Mutating a minibinder against ribosomal RNA small subunit methyltransferase A

The target is ribosomal RNA small subunit methyltransferase A from Bacteroidota, an enzyme that methylates adenines in 16S rRNA.

Target sequence: MCRKIVEQLHLQKDMQLAEVGPGGGAITKYLITLPDVSYKAIEIDDEKVEYLKKTYPVLADKIIHKDILKADAPFEGIFSIIGNFPYNISSPILFKVLDWEPNVAEVIGMFQKEVAQRVVCKEGSKTYGILSVLMQAFFKVEYLFDVHENCFTPPPKVKSGVIRLTNLHNPHGITDKKKFVQLVKAAFNQRRKTLRNGLKGTLPPEALADKIFDKRAEQLSVADFVALHKQYQQP

Starting binder, 78 residues: GKRPSEMTEGERIEFYDRALPRLRRMYREAARRFGFGEPDDDQVSRFVQKFLSKYMDLNYDELLKRFEEALEEKFRNQ

This is the structural model for those sequences.
């Protein structure tokens, strides 16, 4: 299982690779043997950092001992990300990936299965949500496989899935990512039934007269959200 | 209040957007109150993330109460 996850990477000569949350080094041991790869790890846990440096001495100067949510991008220029994303901070980490997006070529990530399914989900179901729209607007998303074997320490308590994000190079031409994120969050994070009600504080009242705003957020494609952003939020 | 397992995706994102800064602030205030000065961001983050990995399904009020207890245990035993 661990080797299978690493094999999903699209390797390129002189690529820069960041591992998020190496833990006990289950995939780390395969990553550090990759030829022509500049590797860094991001790990906050003191005991795990110490363990990794003792077990894999080559890592002594390759571990960024910081909270990923507070860290700057691990490399200048283009890099790829691989890792295990803990359940309780997987969404904040994905928003961090989105912040770094111009420089992120590929992400191979293990997530709780519910989160993995949501990222790849298309409109029209309860699973489709904020992460579906935001990730798919910037990345090609693929569900690779379920994790049935525990190769991580400690083993996850919930079912997990491995997904790939591949950068599309901003195909929609979104220039105000912050406003786009706000639009999508407002559309989904309402107890109201329609977009018209959910977007009252986000879009001007004259815009909300359109019949599209009678729909629910889960009925709108990624392209629909991009169209709303371009029509009403871009200068 | 709702527990994370009872929340929609949007509610869960908003919950952690609200909780993370609050827990970090609580840590810094406790450190000052017990006389340990200003902790660096990494100290705060390590404690908060360890706590959240242990307590994944508390509503907001329970989360704050349990975190305060964890802070008192940490700083009292230093």
């Amino acid at each position: 299982m661990c080797r299978k996850i690493v094999e999903q990477l699209h390797l390129q000569k002189d690529m820069q690779l960041a591992e998020v949350g190496p833990g006990g080094g289950a995939i780390t041991k395969y990553l550090i043997t990759l030829p022509d790869v500049s590797y860094k790890a991001i790990e906050i846990d003191d005991e795990k950092v110490e363990y990794l440096k003792k077990t894999y001495p080559v890592l002594a100067d390759k571990i960024i001992h910081k909270d990923i949510l507070k860290a700057d991008a691990p490399f200048e220029g283009i890099f790829s990300i691989i890792g295990n994303f803990p359940y309780n901070i997987s969404s904040p980490i994905l928003f961090k990936v989105l912040d770094w997006e111009p420089n992120v070529a590929e992400v191979i990530g293990m997530f709780q299965k519910e989160v993995a399914q949501r990222v790849v989900c298309k409109e029209g179901s309860k699973t489709y949500g904020i992460l579906s729209v935001l990730m798919q607007a910037f990345f090609k998303v693929e569900y690779l496989f379920d994790v049935h074997e525990n190769c991580f320490t400690p083993p996850p308590k919930v079912k997990s899935g491995v997904i790939r994000l591949t950068n599309l190079h901003n195909p929609h031409g979104i220039t105000d990512k912050k406003k786009f994120v706000q639009l999508v969050k407002a559309a989904f994070n309402q107890r109201r039934k329609t977009l018209r009600n959910g977007l009252k504080g986000t879009l001007p009242p004259e815009a909300l007269a359109d019949k599209i705003f009678d729909k629910r957020a889960e009925q709108l494609s990624v392209a629909d959200f991009v169209a709303l952003h371009k029509q009403y939020q871009q200068p | 209040g709702k527990r994370p397992s009872e929340m929609t995706e949007g509610e869960r994102i908003e919950f952690y957007d609200r909780a993370l800064p609050r827990l970090r602030r609580m840590y810094r205030e406790a450190a000052r109150r017990f006389g340990f000065g200003e902790p660096d961001d990494d100290q705060v983050s390590r404690f908060v993330q360890k706590f959240l990995s242990k307590y994944m399904d508390l509503n907001y009020d329970e989360l704050l109460k349990r975190f305060e207890e964890a802070l008192e245990e940490k700083f009292r035993n230093q």

The site spans loops around target I44, D67 and Y87 and a mostly helical region around F95, R118 and I130. All structures and binding outcomes here are predictions, with no experimental measurements behind them. Each round mutates the template, meaning the best design so far.

Round 1. R12V replaces a helix 1 arginine that forms a salt bridge with target E114 and sits near the like charge of R118. Once it is made, the binder is predicted to grip about as tightly as the template, which stays. Valine makes no steady contact, so the lost attraction and the relieved repulsion may cancel.

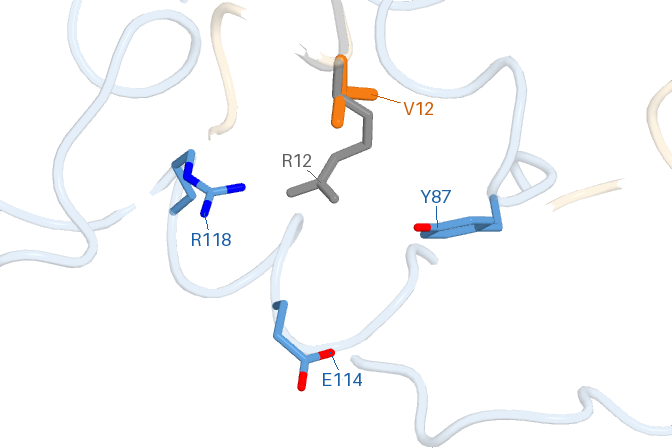
R12V beside target Y87, E114 and R118, with the old side chain gray, the new one orange and target residues blue. Throughout, dashed lines are the polar contacts of just the one model drawn; some don't hold up in repeat predictions, and the text doesn't count them.

Round 2. Q49Y changes a helix 2 glutamine that lies against target I44 and hydrogen-bonds to D67. This variant's predicted binding is stronger, and it becomes the template. Tyrosine keeps the hydrogen bond and packs against target I44, D67 and I89, while binder D42 gains a hydrogen bond to the D67 backbone. The ring probably covers nonpolar surface that glutamine leaves open.

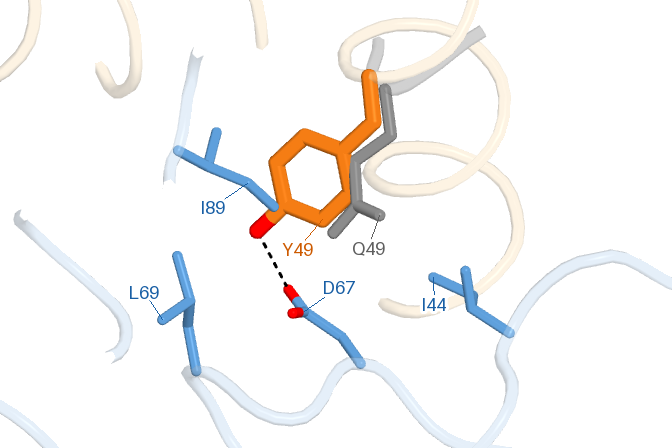
Q49Y with target I44, D67, L69 and I89.

Round 3. R12V returns alongside R46I, which removes a helix 2 arginine resting on target I44 and salt-bridged to D46. The variant is the weaker predicted binder and is dropped. It has no reliable docked structure. Since R12V was neutral earlier, suspicion falls on isoleucine, though it is not tested alone.

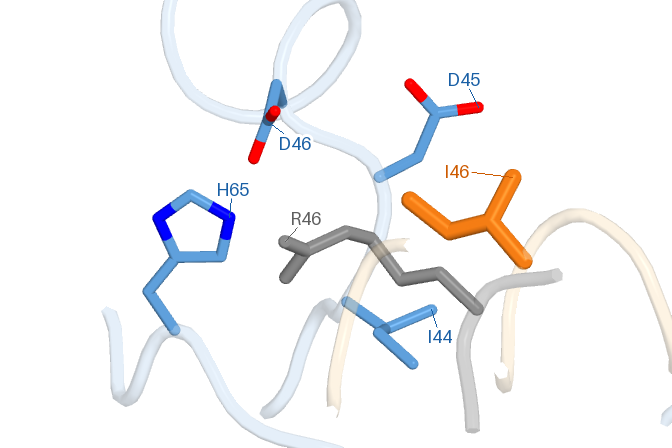
R46I with target I44, D45, D46 and H65.

Round 4. I13D and Q43E change a helix 1 isoleucine packed against target F95 and I130, and a helix 2 glutamine with no steady contact. Predicted binding is sharply down, and the template stays. The complex cannot be modelled confidently. A charge on that hydrophobic patch is plausibly costly, but the mutations are not separated.

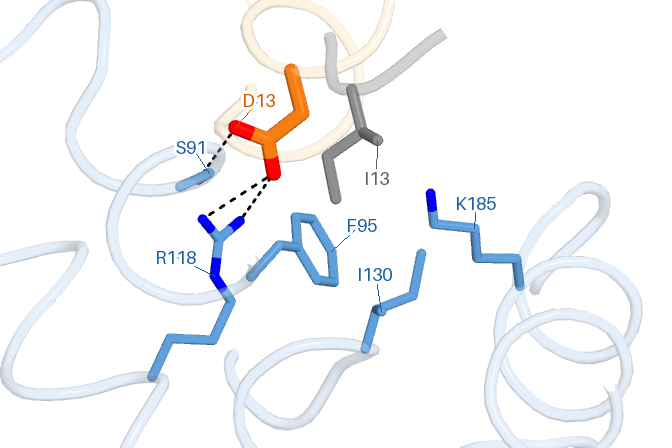
I13D with target F95, R118 and I130.

Round 5. E9L comes with L52D. Binder E9, in helix 1, salt-bridges target R118, packs against R118, G129 and I130, and hydrogen-bonds to the backbone of I130 and L131; binder L52, in helix 2, grazes N88. The pair is expected to loosen the grip greatly and is discarded. No dependable binding mode emerges. Leucine cannot reproduce glutamate's polar bonds, although L52D may also contribute.

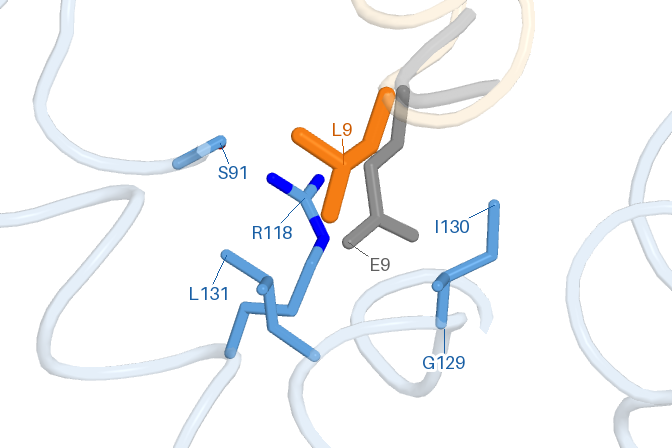
E9L, laid onto the earlier design's pose, with target R118, G129, I130 and L131.

Round 6. D42V replaces a helix 2 aspartate that packs and pairs with target K66 and hydrogen-bonds to the D67 backbone. Binding is computed to be far stronger, making this the new template. Valine nestles against target H65 and K66, and binder Y49 now reaches L69. Compact nonpolar packing seems worth more here than a salt bridge, which must compete with water.

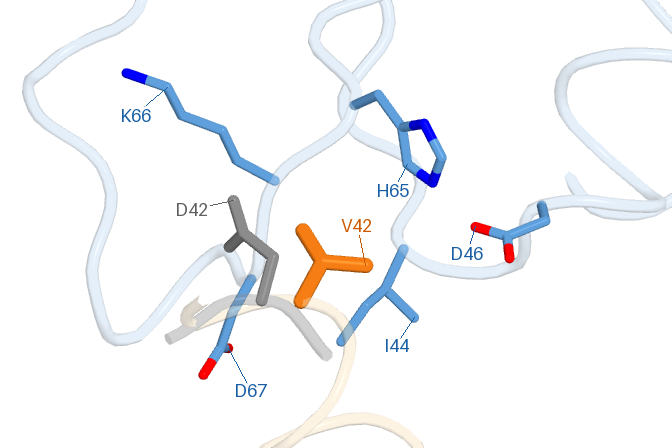
D42V with target H65, K66 and D67.

Round 7. R46E reverses the charge of an arginine now bridging target D45 and D46 and packing against I44 and D46. The variant is the weaker predicted binder and is set aside. Glutamate keeps the I44 contact and hydrogen-bonds to the D46 backbone, while binder K50 pairs with D45. Repulsion between the glutamate and the target's aspartates probably outweighs these.

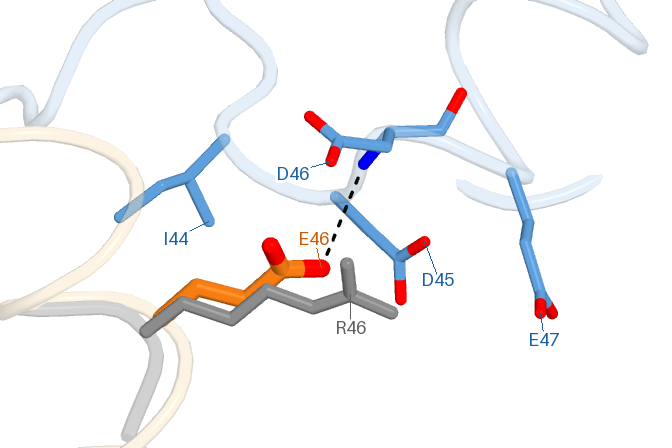
R46E with target I44, D45 and D46.

Round 8. R24N shortens a helix 1 arginine that salt-bridges target D67 and lies along K70 despite their like charges. Predicted binding falls steeply, so the template stands. Asparagine hardly reaches K70. Binder D41 and S45 pick up polar bonds to that lysine, but V42 loses target K66 and Y49 loses L69. The arginine may help seat the neighboring helix.

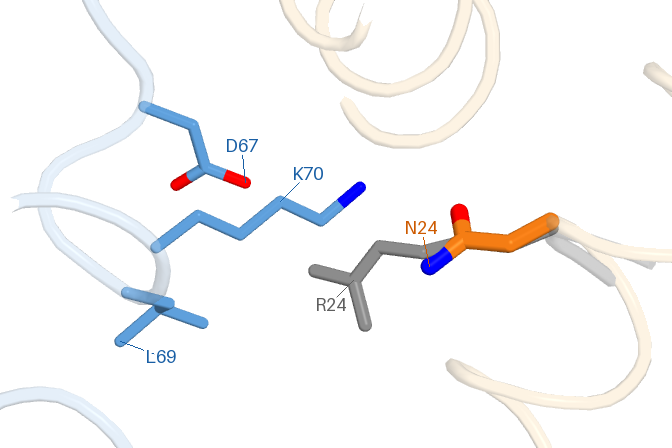
R24N with target D67, L69 and K70.

Round 9. R46Y puts a ring in place of the arginine that pairs with target D45 and D46. The modelled grip is about as tight as before, and the template is kept. Tyrosine packs against target I44 and D45 and hydrogen-bonds to D45, which apparently offsets the lost salt bridges.

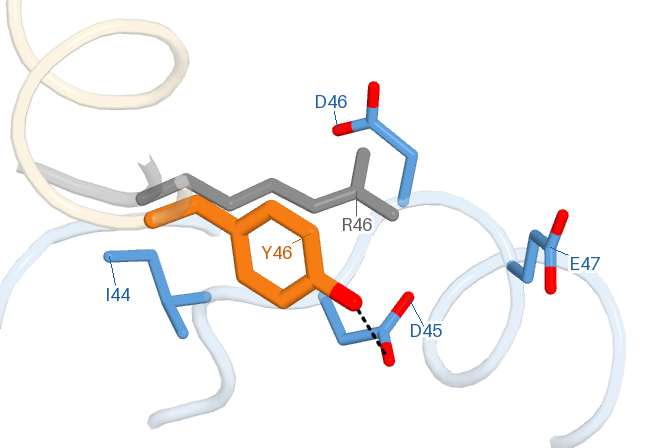
R46Y with target I44, D45 and D46.

Round 10. S45V changes a helix 2 serine that touches and hydrogen-bonds to target D67. Its predicted binding is far weaker than the template's, and it is dropped. The binder has no trustworthy placement. Valine lacks the hydroxyl and probably crowds the carboxylate.

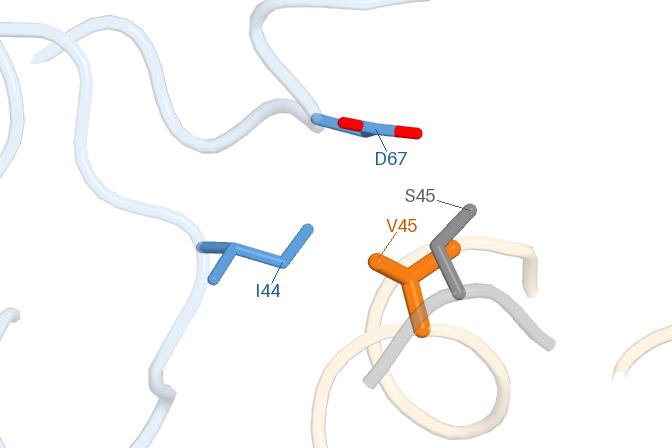
S45V with target I44 and D67.

Round 11. R12E reverses the charge lying between target E114 and R118. The variant is computed to be neither stronger nor weaker, and is not kept. Glutamate finds no steady partner, though binder E11 gains a backbone hydrogen bond with target N189. As with valine, position 12 appears to contribute little overall.

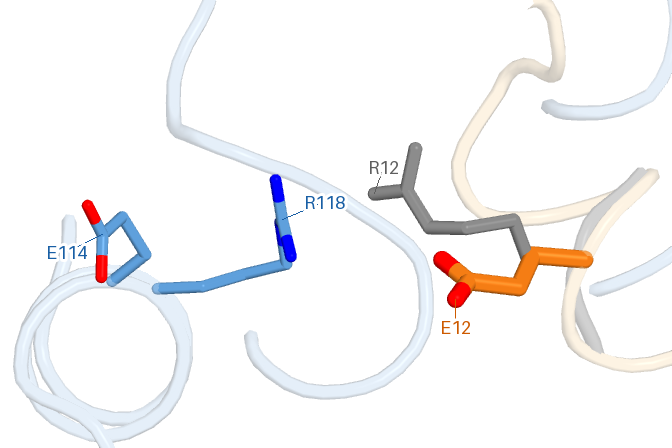
R12E with target E114 and R118.

Round 12. E11D and L52A shorten residues in helices 1 and 2 that only brush target N189 and N88, respectively. Predicted binding drops sharply, and the template stays. Neither replacement holds a contact; binder R12 shifts from target E114 to Y87, and I13 gains K185. These changes do not readily explain so large a loss.

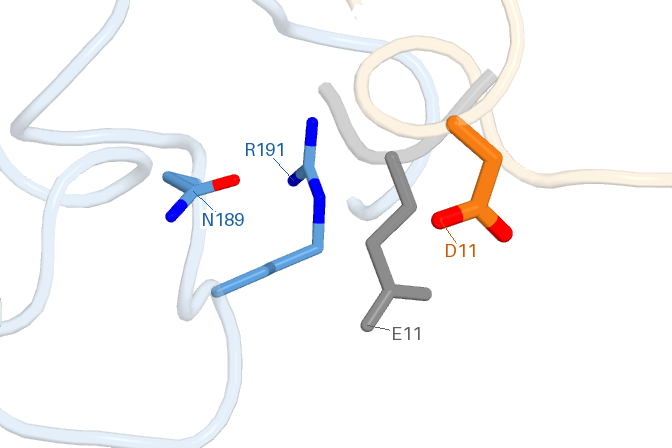
E11D with target N189 and R191.

Round 13. R12Y and Y49M replace the arginine paired with target E114 and the tyrosine that packs against I44, D67, L69 and I89, with hydrogen bonds to D67 and N88. The binder is expected to grip far more loosely, and neither is kept. Binder Y12 skims target Y87 and N88, M49 retains only I89, and V42 trades K66 for I44. Losing the ring at 49 is a likely cause, though it is not isolated.

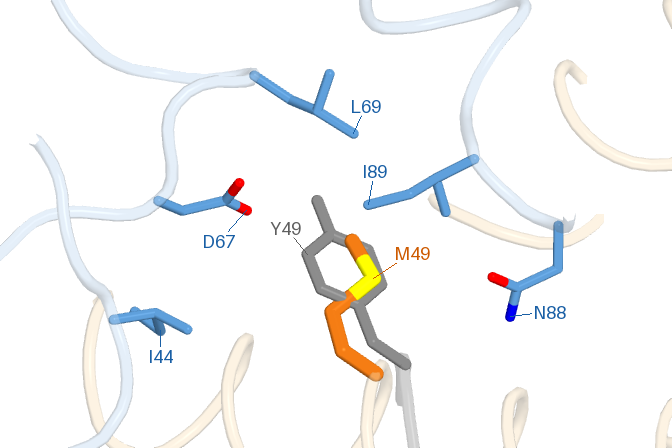
Y49M with target I44, D67, L69 and I89.

Round 14. Y49R and L52E put charges in place of that same tyrosine and the leucine beside target N88. Computed binding is much weaker, leaving the template unchanged. Binder R49 salt-bridges target D67 and E52 hydrogen-bonds to N88, but the ring's packing is gone, and binder D41, V42 and R46 lose packing too. The new polar bonds seem a poor exchange.

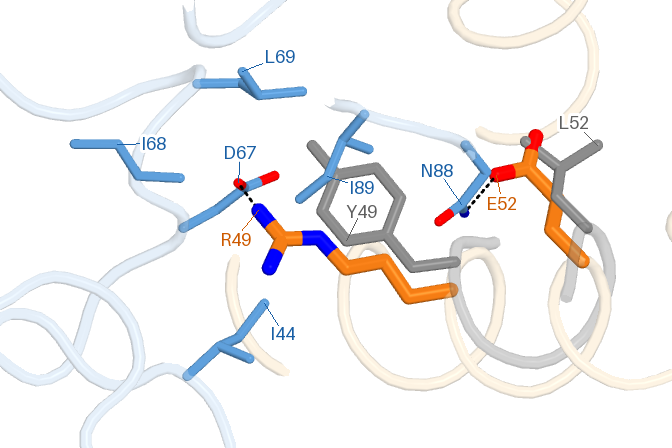
Y49R and L52E with target I44, D67, N88 and I89.

Round 15. K2R changes a loop lysine near the like charge of target R191. The variant is predicted to bind neither better nor worse, and is not adopted. The charges remain close, as expected for a conservative swap, and a new backbone hydrogen bond between binder E6 and R191 brings no evident benefit.

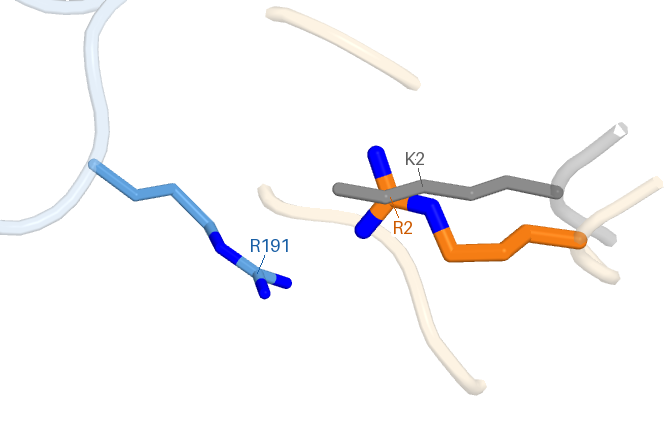
K2R with target R191.

Round 16. V42F enlarges the valine resting on target H65 and K66. Predicted binding is far down, and valine stays. No convincing complex is found. The ring is probably too bulky for this spot.

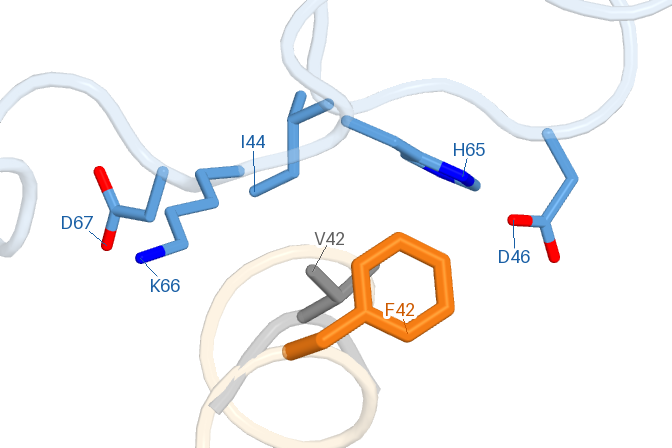
V42F with target H65, K66 and D67.

Round 17. D17E lengthens a helix 1 aspartate paired with target K185, and R46S removes the arginine bridging D45 and D46. The binder is predicted to grip more tightly, and both mutations are carried forward. Binder E17 keeps the K185 salt bridge, S46 touches I44, and K50 takes over pairing with D45. Longer reach at 17 or less crowding at 46 could help, but neither is tested alone.

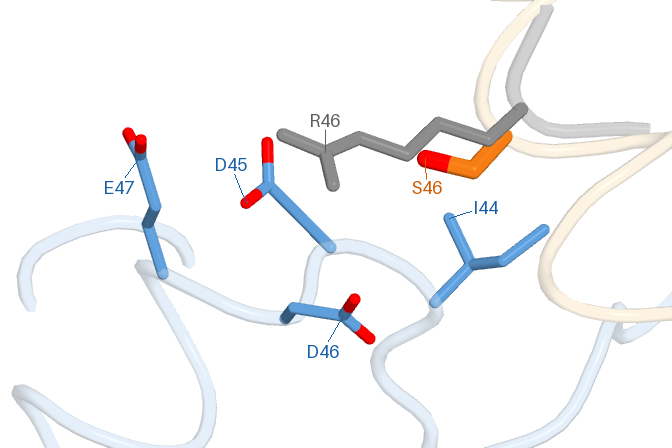
R46S with target I44, D45 and D46.

This last template is the best design overall, carrying D17E, D42V, R46S and Q49Y. Its interface is modelled confidently, and its predicted binding is far stronger than the starting binder's.

Final sequence: GKRPSEMTEGERIEFYERALPRLRRMYREAARRFGFGEPDDVQVSSFVYKFLSKYMDLNYDELLKRFEEALEEKFRNQ

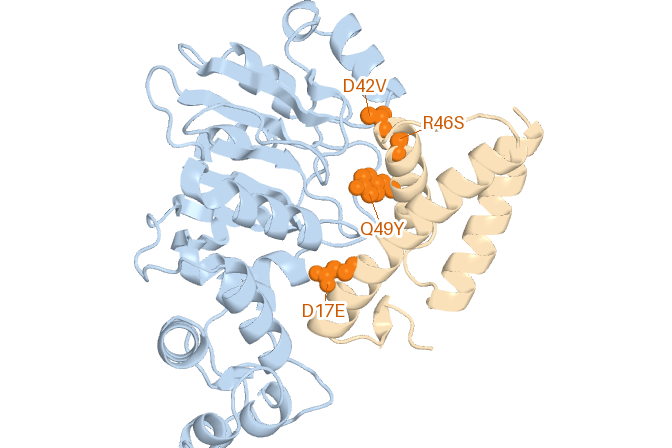
The final complex, with the target pale blue, the binder pale orange and side chains that differ from the start as orange spheres.

The predictions favor a binder that surrounds target D67 with a long, positive R24, a small hydroxyl-bearing S45, and Y49, whose ring also covers target I44, L69 and I89. Binder position 42 suits a compact hydrophobe against target H65 and K66. On helix 1, they favor keeping E9 against target R118 and the I130 and L131 backbone, a hydrophobic I13 on F95 and I130, and an acidic residue at 17 facing K185, though this evidence comes from paired mutations.

Binder position 12 tolerates valine or glutamate, and position 46 accommodates arginine, tyrosine or, alongside E17, serine. The predictions argue against negative charge at 46, a bulky ring at 42, valine at 45, shortening R24 and giving up the tyrosine at 49. Binder L52 is also safer left alone: it makes little contact, yet every paired mutation involving it is predicted to bind far more weakly.